Interviewer: The target is 3-hydroxybutyryl-CoA dehydratase from Pseudomonadota.

Target sequence: MEKSFITDDLRKRVGSELGRAEYEIEKGRIRSLADATLDDNPLYQDGEVARGSRYGGMIAPPAIVWPIIPPQMDWYVTQYDFPLKRLLNAGFEQELFEPVRPGDRLTGVVTLAELEEKEGRIGHMVFFHFDVVWTNQRDQKVMSLRQSFIKY

Starting binder: MKITVETLDGADGDTLIMLKTREVRPFLTGDRTGEVHTVDYVVPRDPARPDETTTVRVTIEPD

The two are predicted to dock like this:
Amino acid sequence: MEKSFITDDLRKRVGSELGRAEYEIEKGRIRSLADATLDDNPLYQDGEVARGSRYGGMIAPPAIVWPIIPPQMDWYVTQYDFPLKRLLNAGFEQELFEPVRPGDRLTGVVTLAELEEKEGRIGHMVFFHFDVVWTNQRDQKVMSLRQSFIKY
Amino acid sequence: MKITVETLDGADGDTLIMLKTREVRPFLTGDRTGEVHTVDYVVPRDPARPDETTTVRVTIEPD
Repeated sequence: MEKSFITDDLRKRVGSELGRAEYEIEKGRIRSLADATLDDNPLYQDGEVARGSRYGGMIAPPAIVWPIIPPQMDWYVTQYDFPLKRLLNAGFEQELFEPVRPGDRLTGVVTLAELEEKEGRIGHMVFFHFDVVWTNQRDQKVMSLRQSFIKY
Repeated sequence: MKITVETLDGADGDTLIMLKTREVRPFLTGDRTGEVHTVDYVVPRDPARPDETTTVRVTIEPD
């Protein structure tokens, strides 16, 4: 009787790895992100404050991996032919572990973690929840992310 | 450190990143330590439509 926008094929993908992203962290990228966000934090600069900090040198802001979207996640967000066409960011949860530094090579493993359907103030909504776990070249976790989107 | 950005019914992604960045900075510099920090913002859901607002909650749980 009741119909769901979440097909059986889409449900089968929950819990599966969607893809991997690889990204080398360069000073220029860190500075570009800091400049674009008007973030003058001296930890994001190669200078005396960063070298004297508990980090011993320049680090990247937590959002450094945000511009890299694995193709499989991007496909579900922007290209997948889904009946609900409008898109909003539904928030996120990020946990920091090892610091990210210039020269690090990060690998992000992307999973379709969860799907939800809800009625809310903006109408009928389908939530897509993705997990991304970022590790460095020494297999240490640096960041984890749950990113959620609404299709409505 | 755990950073949570919550919305009830969605918001502009660039706005969410900016609010997170603003609230995280004192914890990275050491200007703020030790306690869970929660701030609510009322923002346009779409910057082009300022009349349609939503509430965003940013929570920082330090190490």

Designer: All structures and binding outcomes here are computed, not measured.

Interviewer: Where does the binder mutation D9A land relative to the starting design, our reference?

Designer: Far below it in the predictions. The binder's loop residue Asp9 forms a salt bridge with target Arg121 and rests against Ile122. Alanine only grazes the target, so losing both polarity and reach may be the cost.

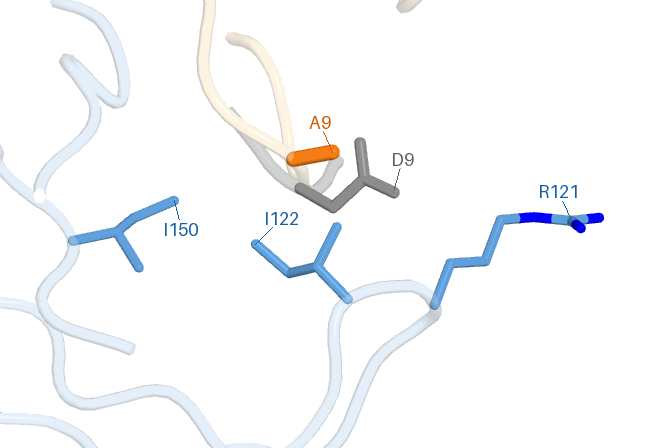
D9A beside target Arg121, Ile122 and Ile150, with the old side chain gray, the new one orange and target residues blue. The close-ups each come from a single predicted structure, whose polar contacts are dashed; the discussion ignores those that don't recur across predictions.

Interviewer: Would you expect V5K, D9K and G10S together to destabilise the complex?

Designer: Yes, severely: no reliable binding arrangement is predicted. Val5, in the binder's first strand, lies against target Phe92, and Gly10 only brushes the target. One lysine brings charge to a hydrophobic contact and the other could repel target Arg121, but their effects cannot be separated.

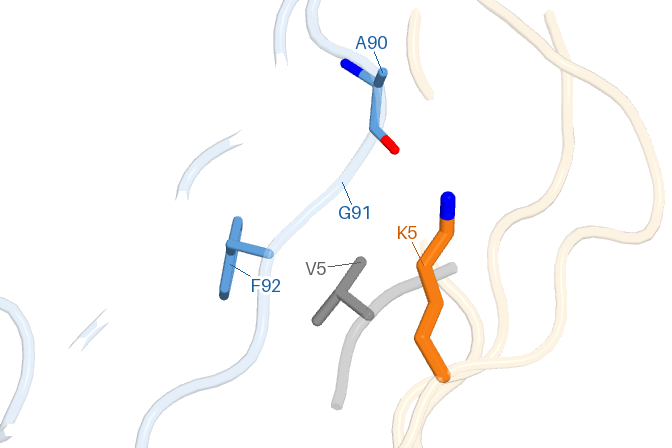
V5K overlaid on the reference pose, near target Ala90, Gly91 and Phe92.

Interviewer: Rank V5G against the reference. Which binds more strongly?

Designer: The reference, by a wide predicted margin. Binder Val5 meets target Phe92 through both backbone hydrogen bonding and its side chain, whereas the mutant has no dependable placement. Glycine removes that side chain and probably loosens the strand.

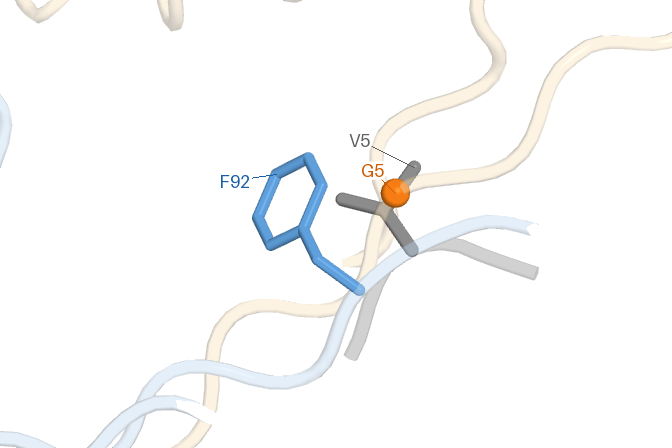
V5G beside target Phe92.

Interviewer: If the binder carried K2N, would binding get stronger?

Designer: No, it is predicted to weaken sharply. Binder Lys2 lies along target Glu93 and forms a salt bridge with it, while the mutant cannot be placed with confidence. Asparagine is short and poorly suited to strands, which may matter more than the lost charge.

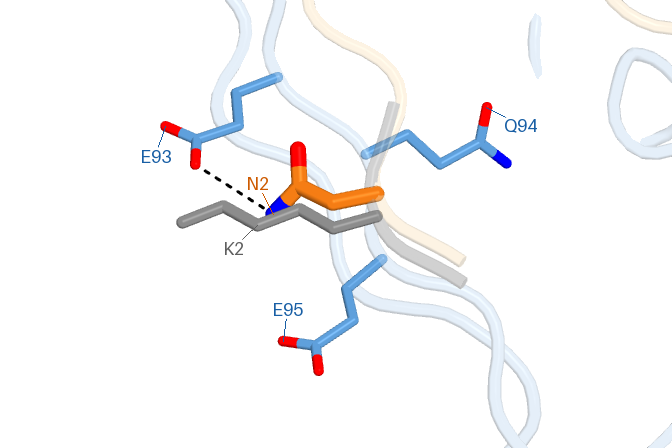
K2N near target Glu93, Gln94 and Glu95.

Interviewer: Where does K2N combined with F27Q land?

Designer: Far below the reference, with no trustworthy predicted arrangement. Phe27, in the binder's first helix, has no consistent target contact to lose. K2N alone gives this outcome, so we learn only that F27Q does not rescue it.

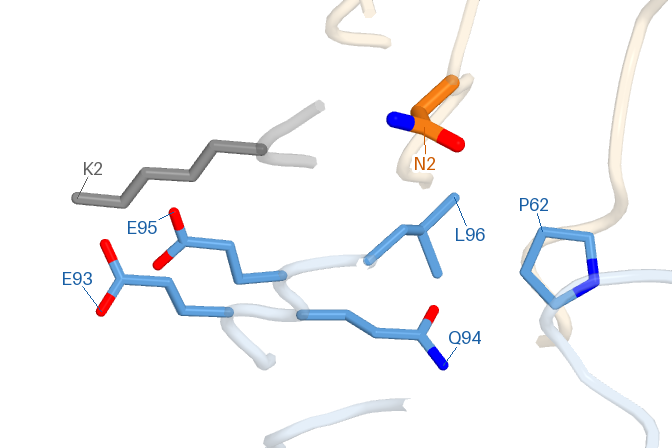
K2N overlaid on the reference pose, with target Pro62, Glu93, Gln94, Glu95 and Leu96.

Interviewer: Would you expect V5N with F27L to destabilise the complex?

Designer: Yes, heavily, and the modelled placement is again unreliable. Polar asparagine seems a poor replacement for binder Val5 against the ring of target Phe92, though F27L could contribute.

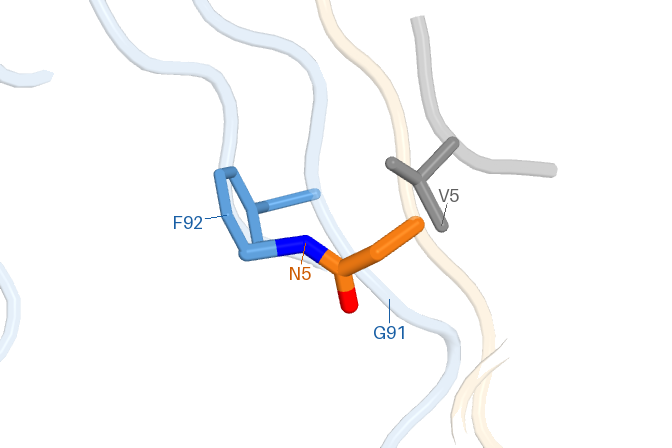
V5N beside target Gly91 and Phe92.

Interviewer: Which binds more strongly, the reference or a mutant with K20M and T29N?

Designer: The mutant is predicted to, and it becomes the reference. In the binder's helix, Lys20 touches target Phe92 and hydrogen-bonds to Gln94. Methionine gives up that bond but nestles against Pro62, Ala63 and Phe92, a nonpolar patch that plausibly prefers an uncharged chain. Binder Asn29 hydrogen-bonds to target Asn41, which threonine only skims. Binder Val24 also reaches target Pro62, and binder Phe27 gains a backbone hydrogen bond with target Arg54. Either mutation could be responsible.

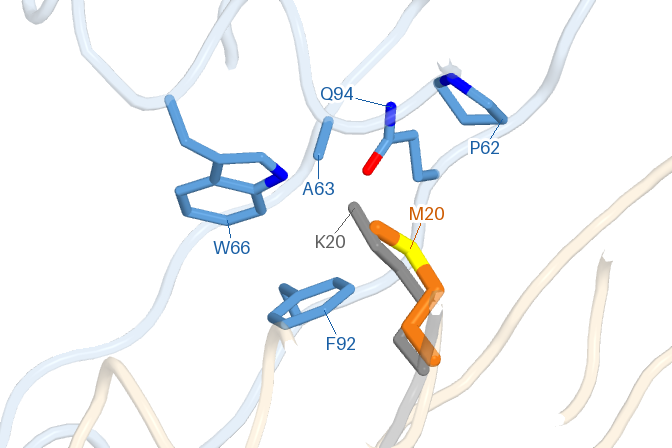
K20M among target Pro62, Ala63, Trp66, Phe92 and Gln94.

Interviewer: Would adding T21N strengthen binding?

Designer: No, predicted binding stays about the same. Binder Thr21 rests on target Asp39, whereas asparagine makes only glancing contact. Binder Arg25 also loses its salt bridge to Asp39, so these contacts seem dispensable. We keep threonine.

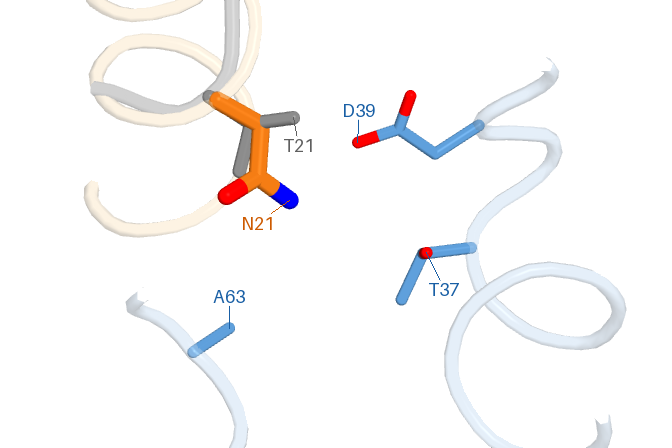
T21N near target Thr37, Asp39 and Ala63.

Interviewer: Where do I3F, L8M and D9N together land?

Designer: On par in the predictions, so the reference stays. Binder Phe3 keeps isoleucine's backbone bond to target Gln94 and contact with Leu96, and extends to Pro62. Binder position 8 remains peripheral, while Asn9 loses the salt bridge to target Arg121. Gains may offset losses, or polar asparagine may substitute better than alanine. Either way, that bridge is not indispensable here.

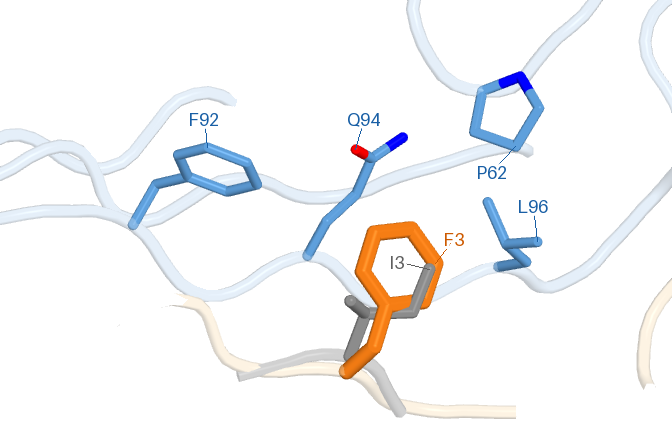
I3F among target Pro62, Phe92, Gln94 and Leu96.

Interviewer: Would you expect F27Y to destabilise the complex?

Designer: No, stability likely stays the same. Both binder residues hydrogen-bond with target Arg54 through the backbone, and the added hydroxyl finds no partner on the target. Phenylalanine stays.

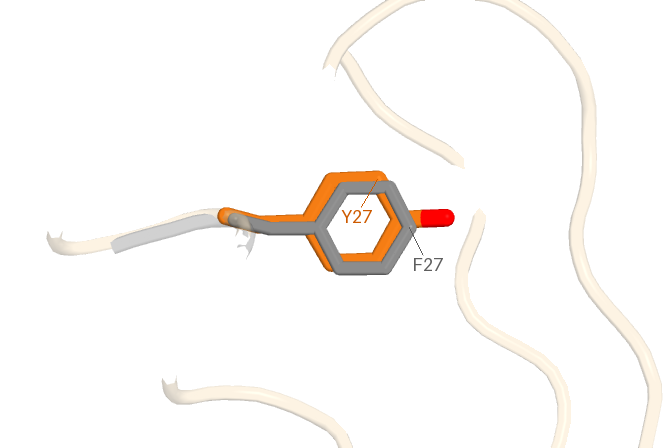
F27Y, with no target residue close enough to be drawn.

Interviewer: Rank V5P against the reference.

Designer: The mutant appears stronger in the predictions and becomes the reference. Proline keeps valine's contact and backbone bond with target Phe92; lacking an amide hydrogen, it must use its carbonyl. Binder Thr7 gains a backbone bond to target Ala90, and binder Leu16 and Ile17 now touch Phe92. A compact nonpolar side chain seems to suit this spot, and the rigid ring may help position its neighbours.

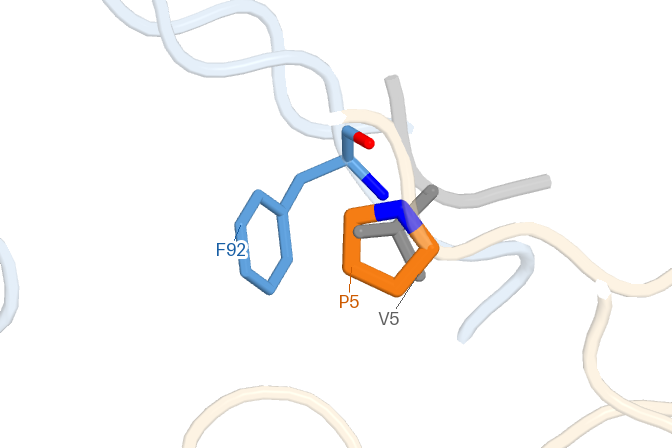
V5P beside target Phe92.

Interviewer: If the binder carried M1F, R25Y and L28F, would binding get stronger?

Designer: No, it is predicted to weaken greatly, with no credible placement. In the reference, binder Met1 pairs its backbone with target Leu96, and binder Arg25 forms a salt bridge with target Asp40. Binder Leu28 contacts target Pro62 and makes backbone hydrogen bonds with Arg54 and Tyr55. The aromatic rings may crowd the interface and tyrosine removes a charge, but no single cause is isolated.

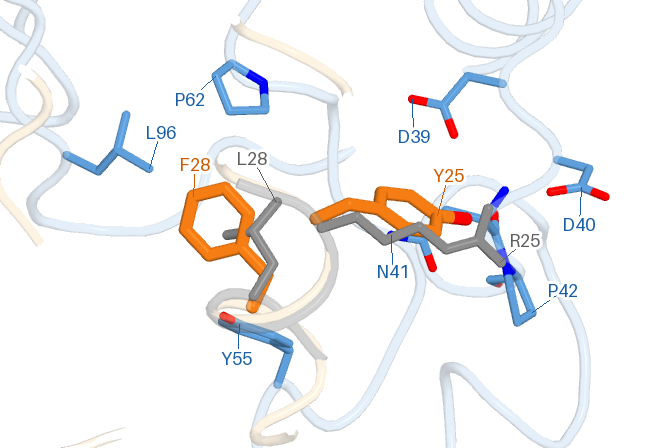
R25Y and L28F overlaid on the reference pose, near target Asp39, Asp40, Asn41, Tyr55 and Pro62.

Interviewer: Where does the combination of P5V, T7P and L16M land?

Designer: Above the reference in the predictions, so all three carry forward. The restored binder Val5 keeps the contacts with target Phe92. Binder Pro7 loses threonine's backbone bond to target Ala90 but lies against both Ala90 and Gly91. Binder Met16 contacts target Asn89 and Gly91, where leucine touched Phe92. Glycine leaves the target strand exposed, so covering it may help, though the credit belongs to the set.

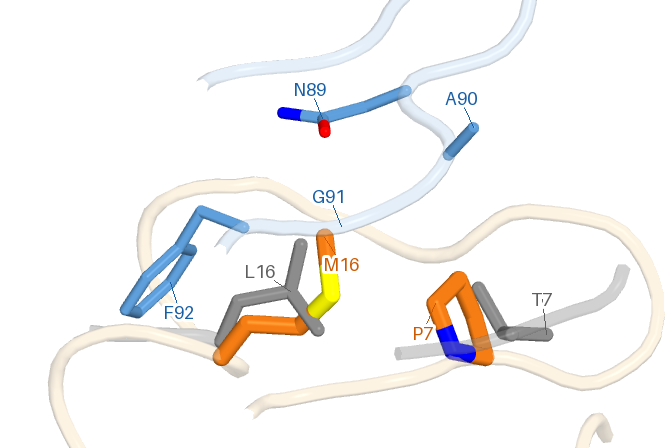
T7P and L16M along target Asn89, Ala90, Gly91 and Phe92.

Interviewer: Would you expect P7S with M20A to destabilise the complex?

Designer: Yes, it is likely much less stable. Binder Ser7 recovers the backbone bond to target Ala90 but loses proline's snug contacts. Binder Ala20 touches only target Trp66, abandoning Pro62, Ala63, Phe92 and Gln94. An underfilled patch is a plausible cause, although both mutations remove packing.

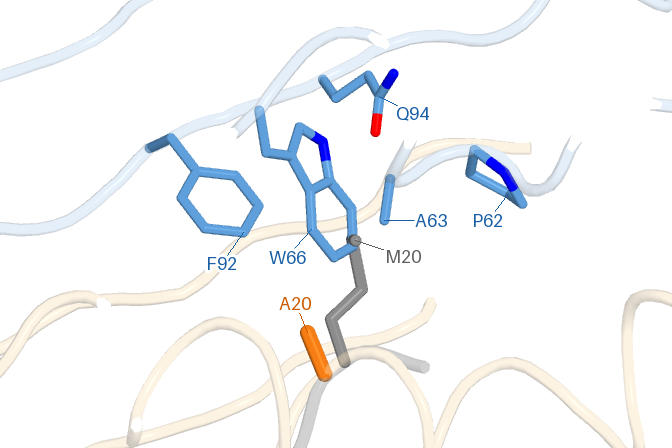
M20A among target Pro62, Ala63, Trp66, Phe92 and Gln94.

Interviewer: Which binds more strongly, the reference or a mutant with D9E and M20W?

Designer: The reference, by far, as modelled. Binder Glu9 keeps the charge but makes no steady contact, losing target Arg121. Binder Trp20 still touches target Pro62, Ala63 and Phe92 but not Gln94, and binder Ile17 loses Phe92. The rigid ring may fit worse than flexible methionine, but either mutation could be at fault.

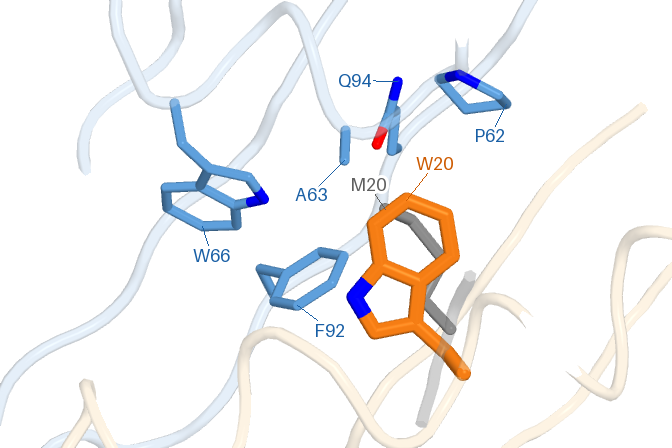
M20W among target Pro62, Ala63, Trp66, Phe92 and Gln94.

Interviewer: Would A11M with N29Y strengthen binding?

Designer: No, a large weakening is predicted. Binder Met11 keeps alanine's backbone bond to target Asn89. Binder Tyr29 loses asparagine's hydrogen bond to target Asn41 and contact with Leu43. It gains a backbone hydrogen bond with target Arg54, while binder Phe27 loses its own. That points toward position 29, without clearing A11M.

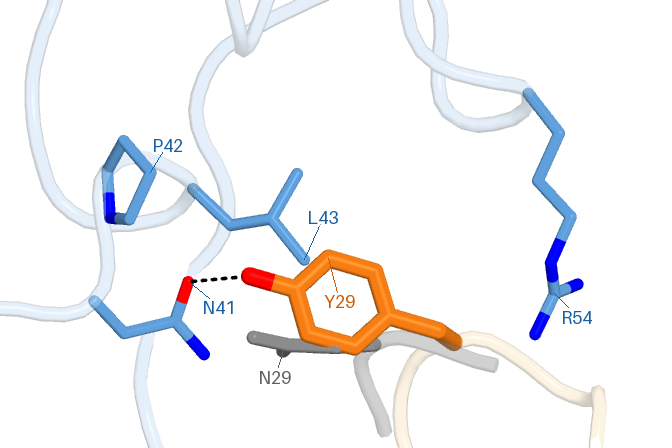
N29Y near target Asn41, Pro42, Leu43 and Arg54.

Interviewer: Where does K2Q land?

Designer: On par in the predictions, so lysine stays. Binder Gln2 loses the salt bridge and only brushes target Glu93. Charge therefore seems optional here. Glutamine is longer and suits strands better than asparagine, which may explain the contrast with K2N, although the references differ.

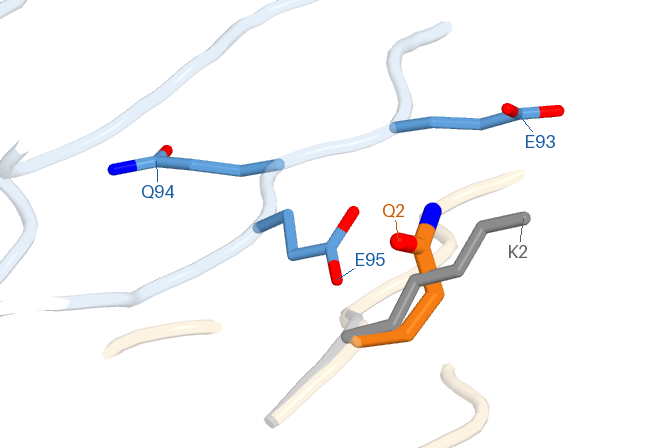
K2Q near target Glu93, Gln94 and Glu95.

Interviewer: Which design comes out best overall?

Designer: The one carrying T7P, L16M, K20M and T29N. Its modelled interface is confident, and its predicted binding is far better than the starting design's.

Final binder: MKITVEPLDGADGDTMIMLMTREVRPFLNGDRTGEVHTVDYVVPRDPARPDETTTVRVTIEPD

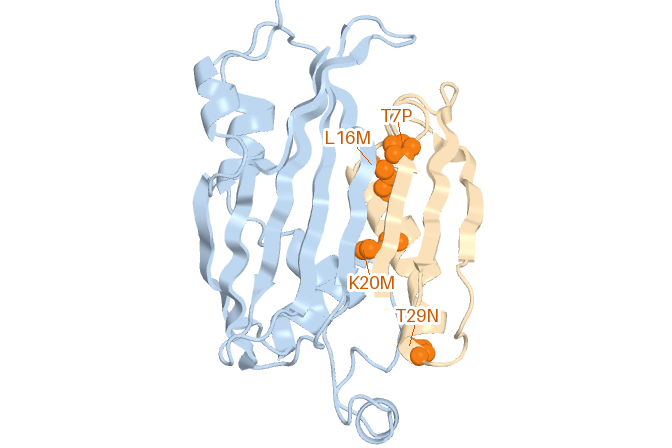
The final complex, with the target pale blue, the binder pale orange and side chains that differ from the start as orange spheres.

Interviewer: What does this target want from a binder?

Designer: The predictions favor a strand whose positions 1, 3 and 5 pair backbones with target Leu96, Gln94 and Phe92. Binder position 5 does best with valine or proline, and position 2 accepts lysine or glutamine. Binder Pro7 and Met16, introduced together, cover the strand around target Gly91.

In the binder's helix, they favor flexible, nonpolar methionine at 20 against target Pro62, Ala63 and Phe92, alongside asparagine at 29 for target Asn41. Binder Leu28 at target Pro62, Arg25 at target Asp40 and Asp9 at target Arg121 are worth keeping, though the last bridge can be lost in some combinations.

The clearest substitutions to avoid are glycine at binder position 5, asparagine at 2 and alanine at 9. Evidence from combined mutations also argues against lysine or asparagine at 5, alanine or tryptophan at 20, and aromatic rings at 25, 28 and 29.